# Changing a minibinder against FlgN

The binder covered a long, mostly helical surface of the FlgN protein from Synergistales, where hydrophobic side chains lay among charged and polar ones.

Target sequence: MKSSENLALELASVIEEMASRLEGIAGLLKKERRLIGGGDYLALQNAIKELERSASDFLSLEGNRDRLAREISALLHCEPKISALASCTDEAEAAALLEAAKKLQSSMAVLKSELDITSRLLDESKRYGEMILSQLSSLAGGGTFSIQG

Starting minibinder, 86 residues: SMPRKFFNVIRQPKQHLNFKIIAKILIKFLESKESDDEAERKALKEVRGVETMDEEDVQLAKDLVKLFKTYTPEQRKQAVELLKLV

This is the structural model for those sequences.
């Protein structure tokens, strides 16, 4: 039977792994941006596949985090929130949880910035493609043609 | 939200990549010495053979082939140059 101490440290470990995964995803977004304007479509395809797998792995970690938080919540009769769990655990466990949460929060902020940058670049690329399609339609004598979807 | 942004950074680059591939395939259509019907068959087969293509991508290729069949030789030359910019 796991003790609440073992579960709290396991939760902190999962949260730290989540932060590390987000840092990896942020790096993949930087790689993707470098590839979008180029002609190496195989490298871009591989970067997209890596992003899909890393996003899936992160979602799995989120499920683990939620499960562990709820188990600890049930044992300690606290809300399954890091601030509440830190208040219900000893000093060492609380420190581990809060440090992991801080790392995750920082990684989330960085990732949000990287997602915003990548999203803006992709919107520009889409607009450029739409301009090319519009010019192709204009060759046919002024019919309209827009990018679907 | 985070899930929506993950979807966009995967879907949008995939669409971008697929459009580049379609452009390369359709340059072959425009430059083909075969009849338009035979060149179309080969182009659409090639598009469908690409693992990442979805229904919207195939429809875009179909629409462009339909448009290109209406083109004069001079318009086809201009279209090749436009597609090279993709």
């Amino acid at each position: 039977m796991k003790s609440s101490e073992n579960l709290a440290l396991e939760l902190a470990s999962v949260i730290e792994e989540m932060a590390s995964r987000l840092e990896g995803i942020a790096g993949l977004l930087k790689k993707e941006r470098r590839l979008i304007g180029g002609g190496d479509y195989l490298a871009l395809q591989n970067a997209i596949k890596e992003l899909e797998r890393s996003a899936s792995d992160f979602l799995s970690l989120e499920g683990n985090r939620d499960r562990l938080a709820r188990e600890i919540s049930a044992l300690l009769h606290c809300e399954p929130k890091i601030s509440a769990l830190a208040s219900c655990t000893d000093e060492a466990e609380a420190a581990a949880l809060l440090e992991a949460a801080k790392k995750l929060q920082s990684s989330m902020a960085v990732l949000k910035s990287e997602l915003d940058i990548t999203s803006r670049l992709l919107d520009e690329s889409k607009r450029y493609g739409e301009m090319i399609l519009s010019q192709l339609s204009s060759l046919a004598g002024g019919g309209t043609f827009s990018i679907q979807g | 939200s985070m899930p929506r942004k993950f979807f966009n950074v995967i879907r949008q680059p995939k669409q971008h990549l697929n459009f580049k591939i379609i452009a390369k395939i359709l340059i072959k259509f425009l430059e083909s010495k075969e009849s338009d019907d035979e060149a179309e068959r080969k182009a659409l087969k090639e598009v469908r053979g690409v693992e990442t293509m979805d229904e919207e991508d195939v429809q875009l290729a179909k629409d462009l082939v339909k448009l290109f069949k209406t083109y004069t030789p001079e318009q086809r030359k201009q279209a090749v140059e436009l597609l090279k910019l993709v």

The binder's first helix ran from target L111 and L115, past I48 and L122, to Y41. Its third and fourth helices covered target I132, L133, L136 and L139. Each design was made from the best one so far, called the parent. All structures and outcomes here were predicted by a model, not measured, and real binding may differ.

## Design 1: L60F

Binder L60, in helix 3, rested against target L133. L60F was expected to leave binding as it was. Phenylalanine kept that contact and reached target Q148, and binder E51 gained a hydrogen bond to target Q45, but binder L64 left L133. Gains and losses may have cancelled, and the parent stayed.

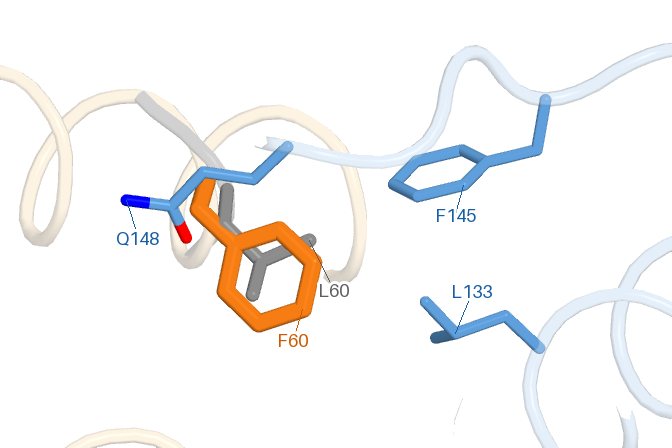
L60F near target L133, F145 and Q148, with the old side chain gray, the new one orange and target residues blue. Here and below, any dashes link polar atoms that lie close in one sampled model; a bond that most other predictions lack is treated as absent in the text.

## Design 2: R11Q and Q78M

Binder R11, in helix 1, had no stable partner on the target, while Q78, in helix 4, touched target L139. Against the parent, the pair was predicted to bind about equally well and was dropped. Q11 stayed free and M78 still met L139, suggesting that a more hydrophobic side chain added little there.

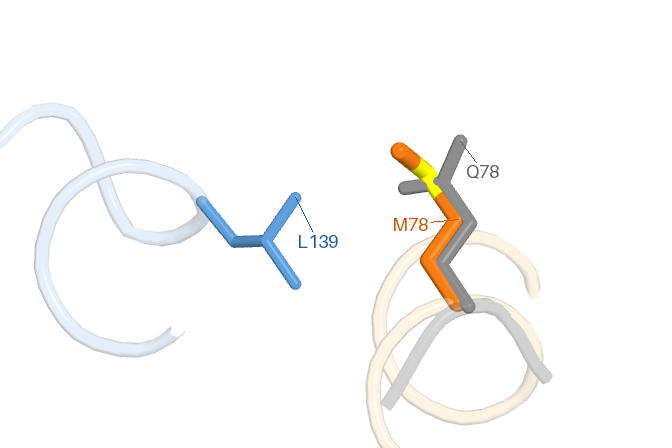
Q78M beside target L139.

## Design 3: Q78K

Lysine replaced binder Q78 beside target L139. Predicted binding was essentially unchanged, so the parent stayed. K78 kept the contact, probably through its carbon chain, which can lie against leucine while the charge remains in water.

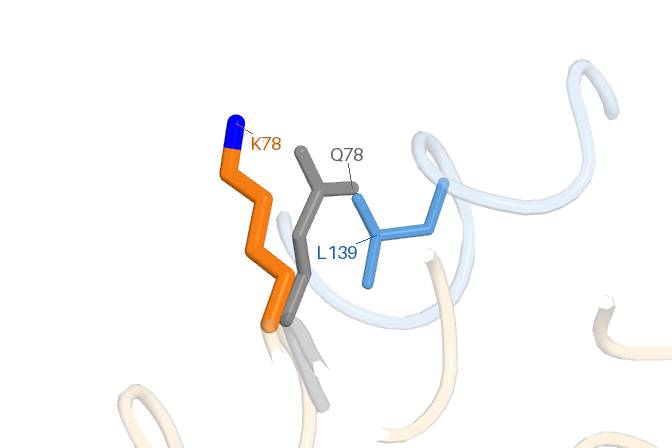
Q78K beside target L139.

## Design 4: K5T and D63L

Binder K5, in helix 1, touched target L115 and formed a salt bridge with target D116. Binder D63, in helix 3, made no lasting contact. With K5T and D63L, modelled binding came out about equal to the parent's, and neither was kept. Neither new residue engaged the target, so the salt bridge seemed dispensable, as water-exposed charge pairs often are.

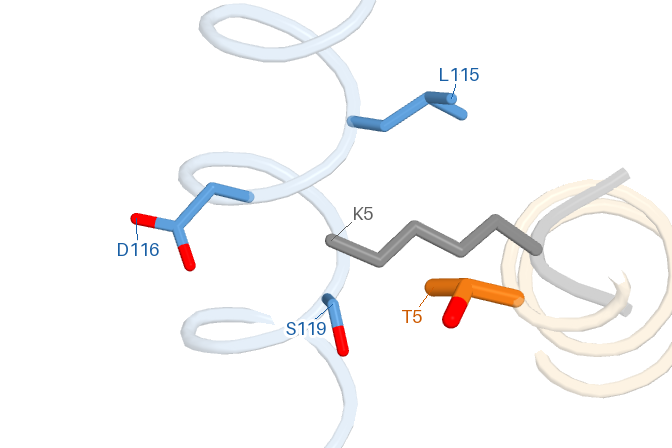
K5T near target L115, D116 and S119.

## Design 5: P13Q and Q15K

In binder helix 1, P13 sat against target E32, I48 and L122, while Q15 had no regular partner. With P13Q and Q15K, the binder was predicted to bind far more strongly, and it became the parent.

Q13 still lay against target I48 and L122, and K15 remained free. Binder Q12 gained a hydrogen bond to target S119 and binder M2 reached target K112, while binder F6 and T52 left target L111 and Q45, respectively. Proline lacks the backbone hydrogen that a helix needs for its internal bonds, so removing it plausibly let helix 1 settle better. Neither change was tested alone, however, so the credit belonged to the pair.

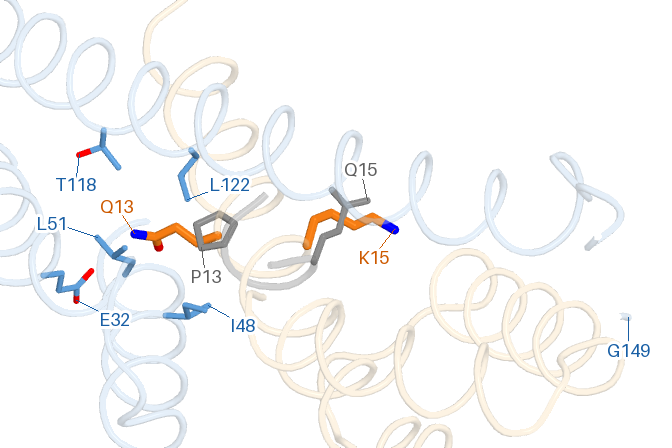
P13Q and Q15K with target residues including E32, I48 and L122.

## Design 6: E51Q

In the new parent, binder loop residue E51 formed a salt bridge with target K49. E51Q was expected to make little difference to binding and was not kept. The neutral glutamine only grazed K49, suggesting that this charge pair also contributed little.

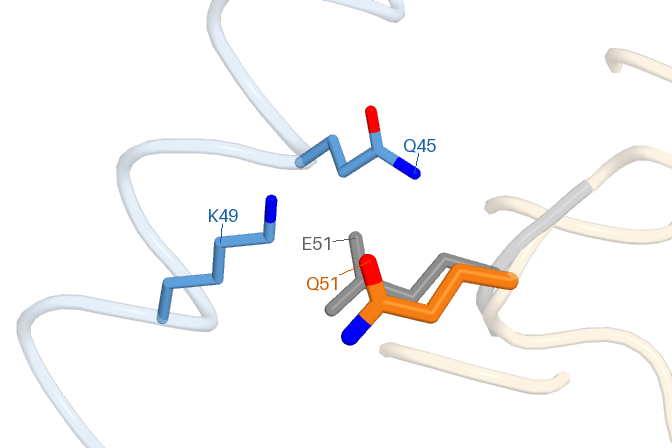
E51Q near target Q45 and K49.

## Design 7: E51D and Q78K

These changes shortened binder E51, the partner of target K49, and put a charge at binder position 78, beside target L139. Predicted binding matched that of the parent, which stayed. D51 hardly reached K49, probably because aspartate is shorter, and K78 held L139. Binder K14 also lost its close fit against target E52, at no evident cost.

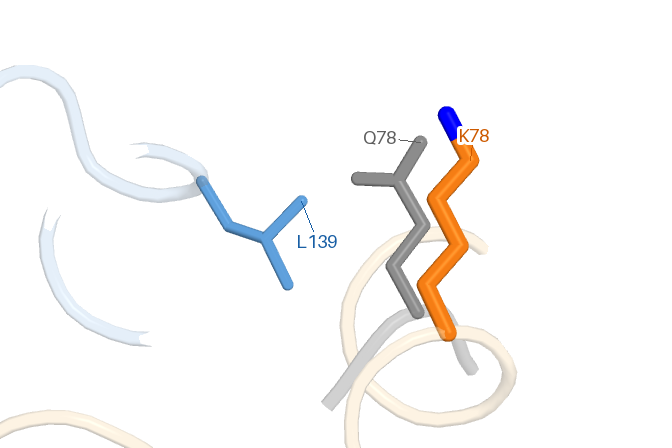
Q78K next to target L139.

## Design 8: S1G

Binder S1, at the tip of the N-terminal loop, had no persistent target contact. After S1G, predicted binding improved, and this design became the parent.

The G1 backbone formed a hydrogen bond with target E62. Binder M2 moved away from target M108, L111 and K112 and onto target I25, A55 and F58. Glycine permits backbone angles that other residues resist, which may have let the loop seat methionine on this hydrophobic patch.

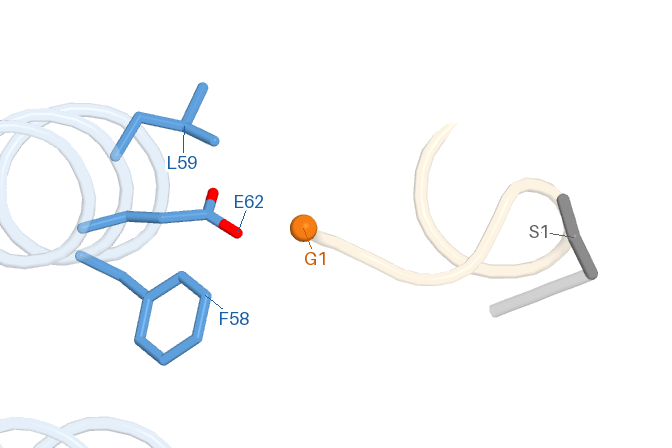
S1G near target F58, L59 and E62, with the old binder laid onto the new pose.

## Design 9: F6V and L60E

Binder F6, in helix 1, spanned target I25, L51, A55 and L115, and binder L60 touched target L133. With F6V and L60E, computed binding came out level with the parent's, and both were dropped.

V6 reached only L115, and E60 merely brushed L133. The binder's loop rearranged: G1 lost its bond to target E62, M2 traded target I25 and A55 for M108 and L111, and P3 met target F58. This alternative fit may have compensated for the missing ring.

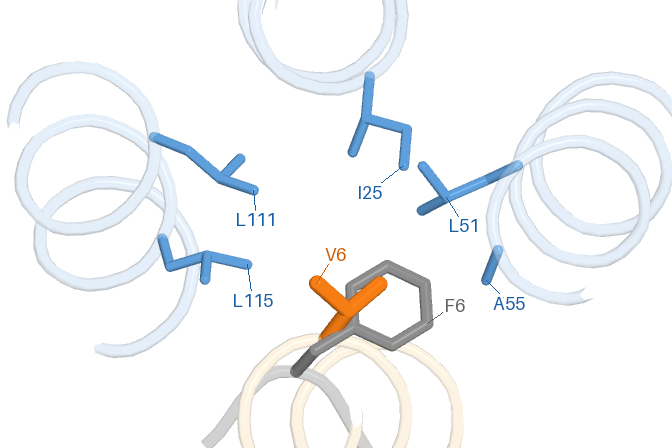
F6V among target I25, L51, A55, L111 and L115.

## Design 10: V9P and I21V

In binder helix 1, V9 nestled against target L115, T118 and S119, and I21 touched target Y41. With V9P and I21V, the binder was predicted to bind far more weakly than the parent and was discarded.

P9 kept only L115, whereas V21 still met Y41. Binder G1 lost target E62, and binder M2, F6 and F7 shifted contacts. A proline distorting the helix was the likelier cause, although the two changes were not separated.

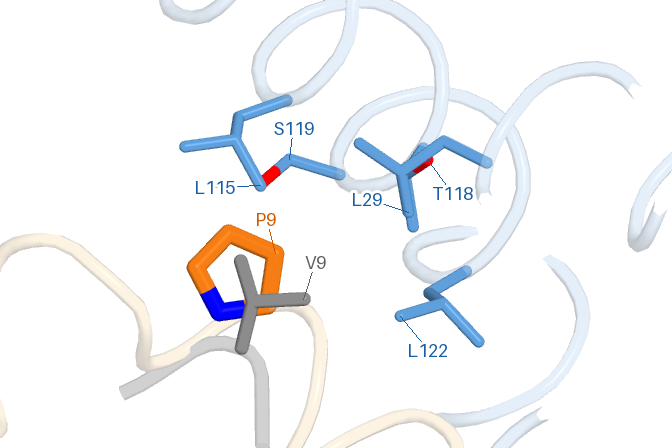
V9P among target L29, L115, T118, S119 and L122.

## Design 11: Y71M

Binder Y71, in the loop after helix 3, lay against target L139 and A140 and hydrogen-bonded to the backbone of target L136. Y71M was expected to leave binding much the same and was not adopted. Methionine lost the bond but kept the nonpolar contacts. Binder L67 and Q75 settled against target A140 and L139, respectively, perhaps making up the difference.

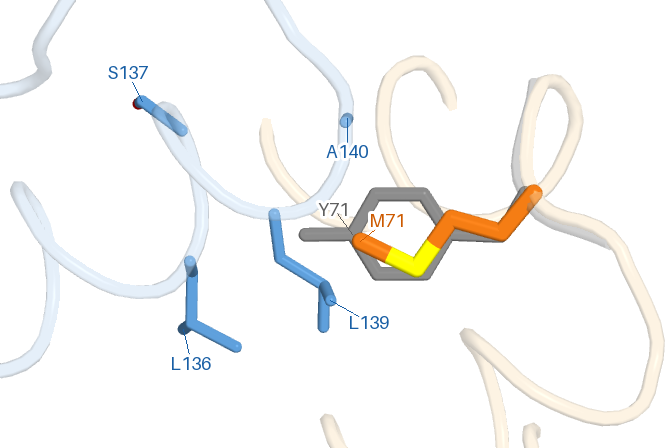
Y71M near target L136, S137, L139 and A140.

## Design 12: L83F

Binder L83, in helix 4, only skimmed target L136. L83F was predicted to leave the binder no stronger or weaker, so the parent stayed. The larger ring reached target I132 and L136, but binder L85 lost its backbone hydrogen bond to target Y128, possibly offsetting the gain.

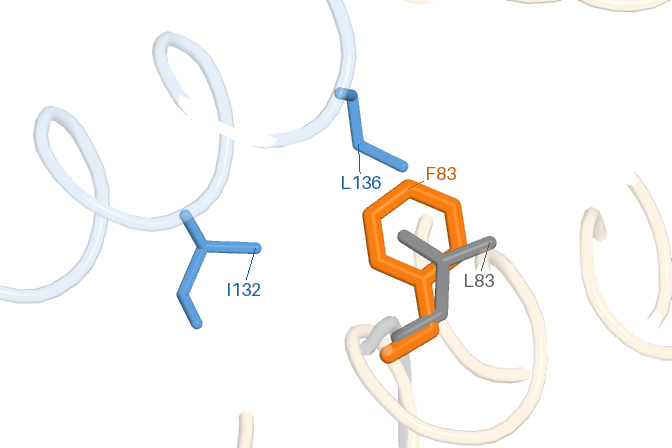
L83F beside target I132 and L136.

## Design 13: Y71F

This change removed the hydroxyl of binder Y71, the residue bonded to the backbone of target L136. Binding afterwards appeared unchanged in the prediction, and the parent stayed. F71 still covered target L139 and A140, and binder L82 also reached L139. As with methionine, nonpolar contact seemed sufficient.

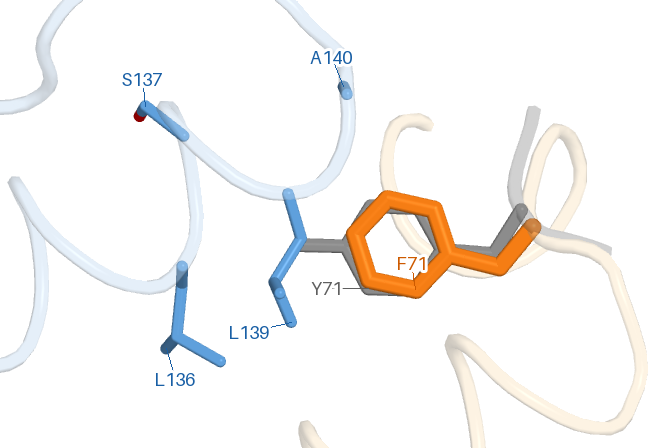
Y71F near target L136, S137, L139 and A140.

## Design 14: L67M and Y71F

Here Y71F was paired with methionine in place of binder L67, which touched target L136 from helix 3. Modelled binding came out close to the parent's, and neither change was kept. M67 extended to target A140 and F145 as well, while F71 again gave up the hydrogen bond. Comparison with Y71F alone suggested that the extra reach was worth little.

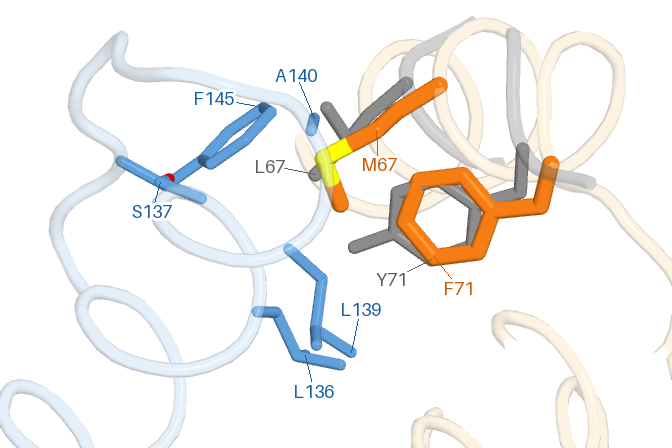
L67M and Y71F near target L136, L139, A140 and F145.

## Design 15: F6I and Q78K

Binder F6 contacted target I25, L51, A55 and L115, and binder Q78 met target L139. With F6I and Q78K, the binder was predicted to bind about as strongly as the parent, which stayed. I6 touched only target L111, and K78 kept L139. The binder's loop shifted as it had with valine at position 6, again losing the bond to target E62, so that bond alone probably did not explain the benefit of S1G.

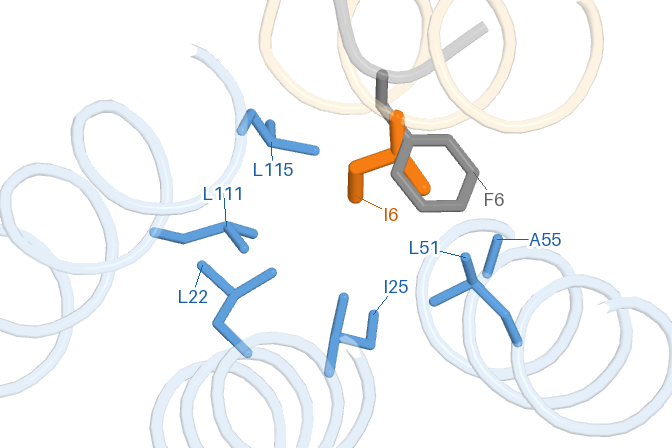
F6I among target residues including I25, A55, L111 and L115.

## Design 16: M2F

Binder M2, in the N-terminal loop, rested on target I25, A55, F58 and L59. M2F was expected to leave binding about where it was and was not kept. The ring retained I25, A55 and F58 and exchanged L59 for target L22 and L111. The patch apparently accepted either large hydrophobic side chain.

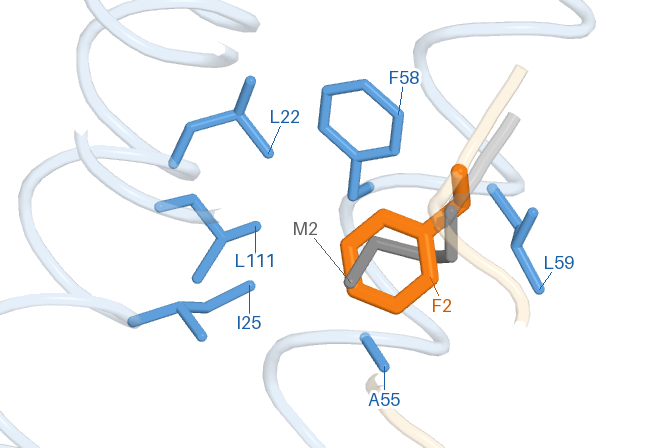
M2F among target L22, I25, A55, F58, L59 and L111.

## Design 17: L17K and L85K

Binder L17, in helix 1, touched target Y41, Q45 and I48. Binder L85, in helix 4, met target I132 and bonded through its backbone to target Y128. The lysines were predicted to leave binding about the same, and the parent stayed. K17 lost Y41 and K85 lost the hydrogen bond, but their other contacts survived, perhaps because lysine's carbon chain partly imitates leucine.

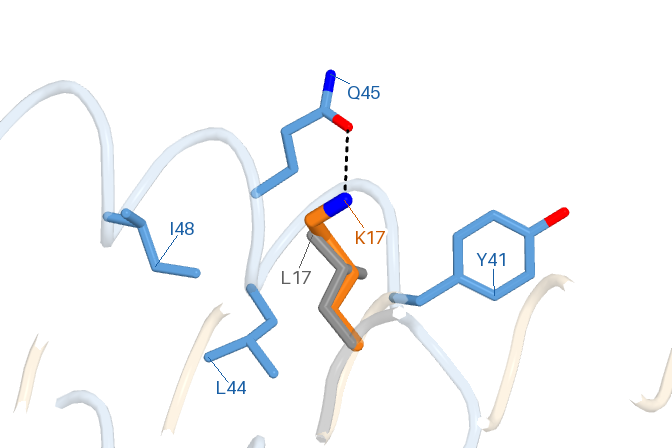
L17K near target Y41, L44, Q45 and I48.

## The final design: S1G, P13Q and Q15K

Design 8 was the best overall, with far stronger predicted binding than the start and a confidently modelled interface. In its structure, binder Q13 also hydrogen-bonded to target E32.

Final sequence: GMPRKFFNVIRQQKKHLNFKIIAKILIKFLESKESDDEAERKALKEVRGVETMDEEDVQLAKDLVKLFKTYTPEQRKQAVELLKLV

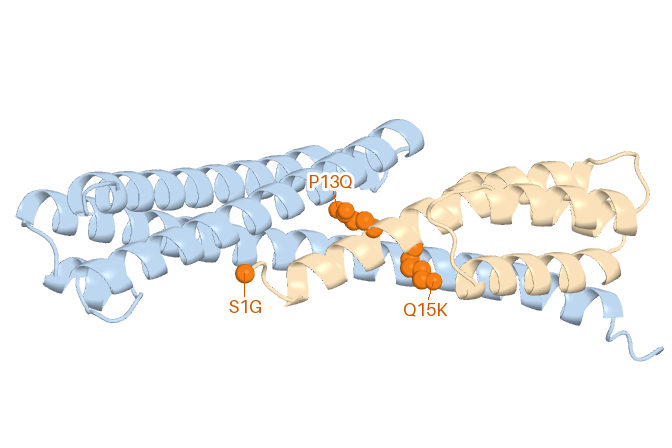
The final complex, with the target pale blue, the binder pale orange and side chains that differ from the start as orange spheres.

## What this target wants from a binder

The predictions favored a continuous first helix with hydrophobic side chains at binder positions 6, 9 and 10, facing target I25, L51 and L115. Polar residues followed: binder Q12 bonded to target S119 and D123, Q13 to target E32, and H16 to target S125 and the I36 backbone. Ahead of the helix, they favored glycine at position 1, with methionine or phenylalanine at position 2 near target F58.

Binder F19, L64, L67, F68, Y71 and L82 supplied hydrophobic cover for the target stretch from G129 to A140. Position 71 accepted tyrosine, phenylalanine or methionine, and extra bulk nearby brought no predicted gain. The salt bridges to target K49 and D116 appeared optional.

The main thing the predictions argued against was proline within helix 1. The large gain came with removing one and the large loss with adding one, though each was accompanied by a second change.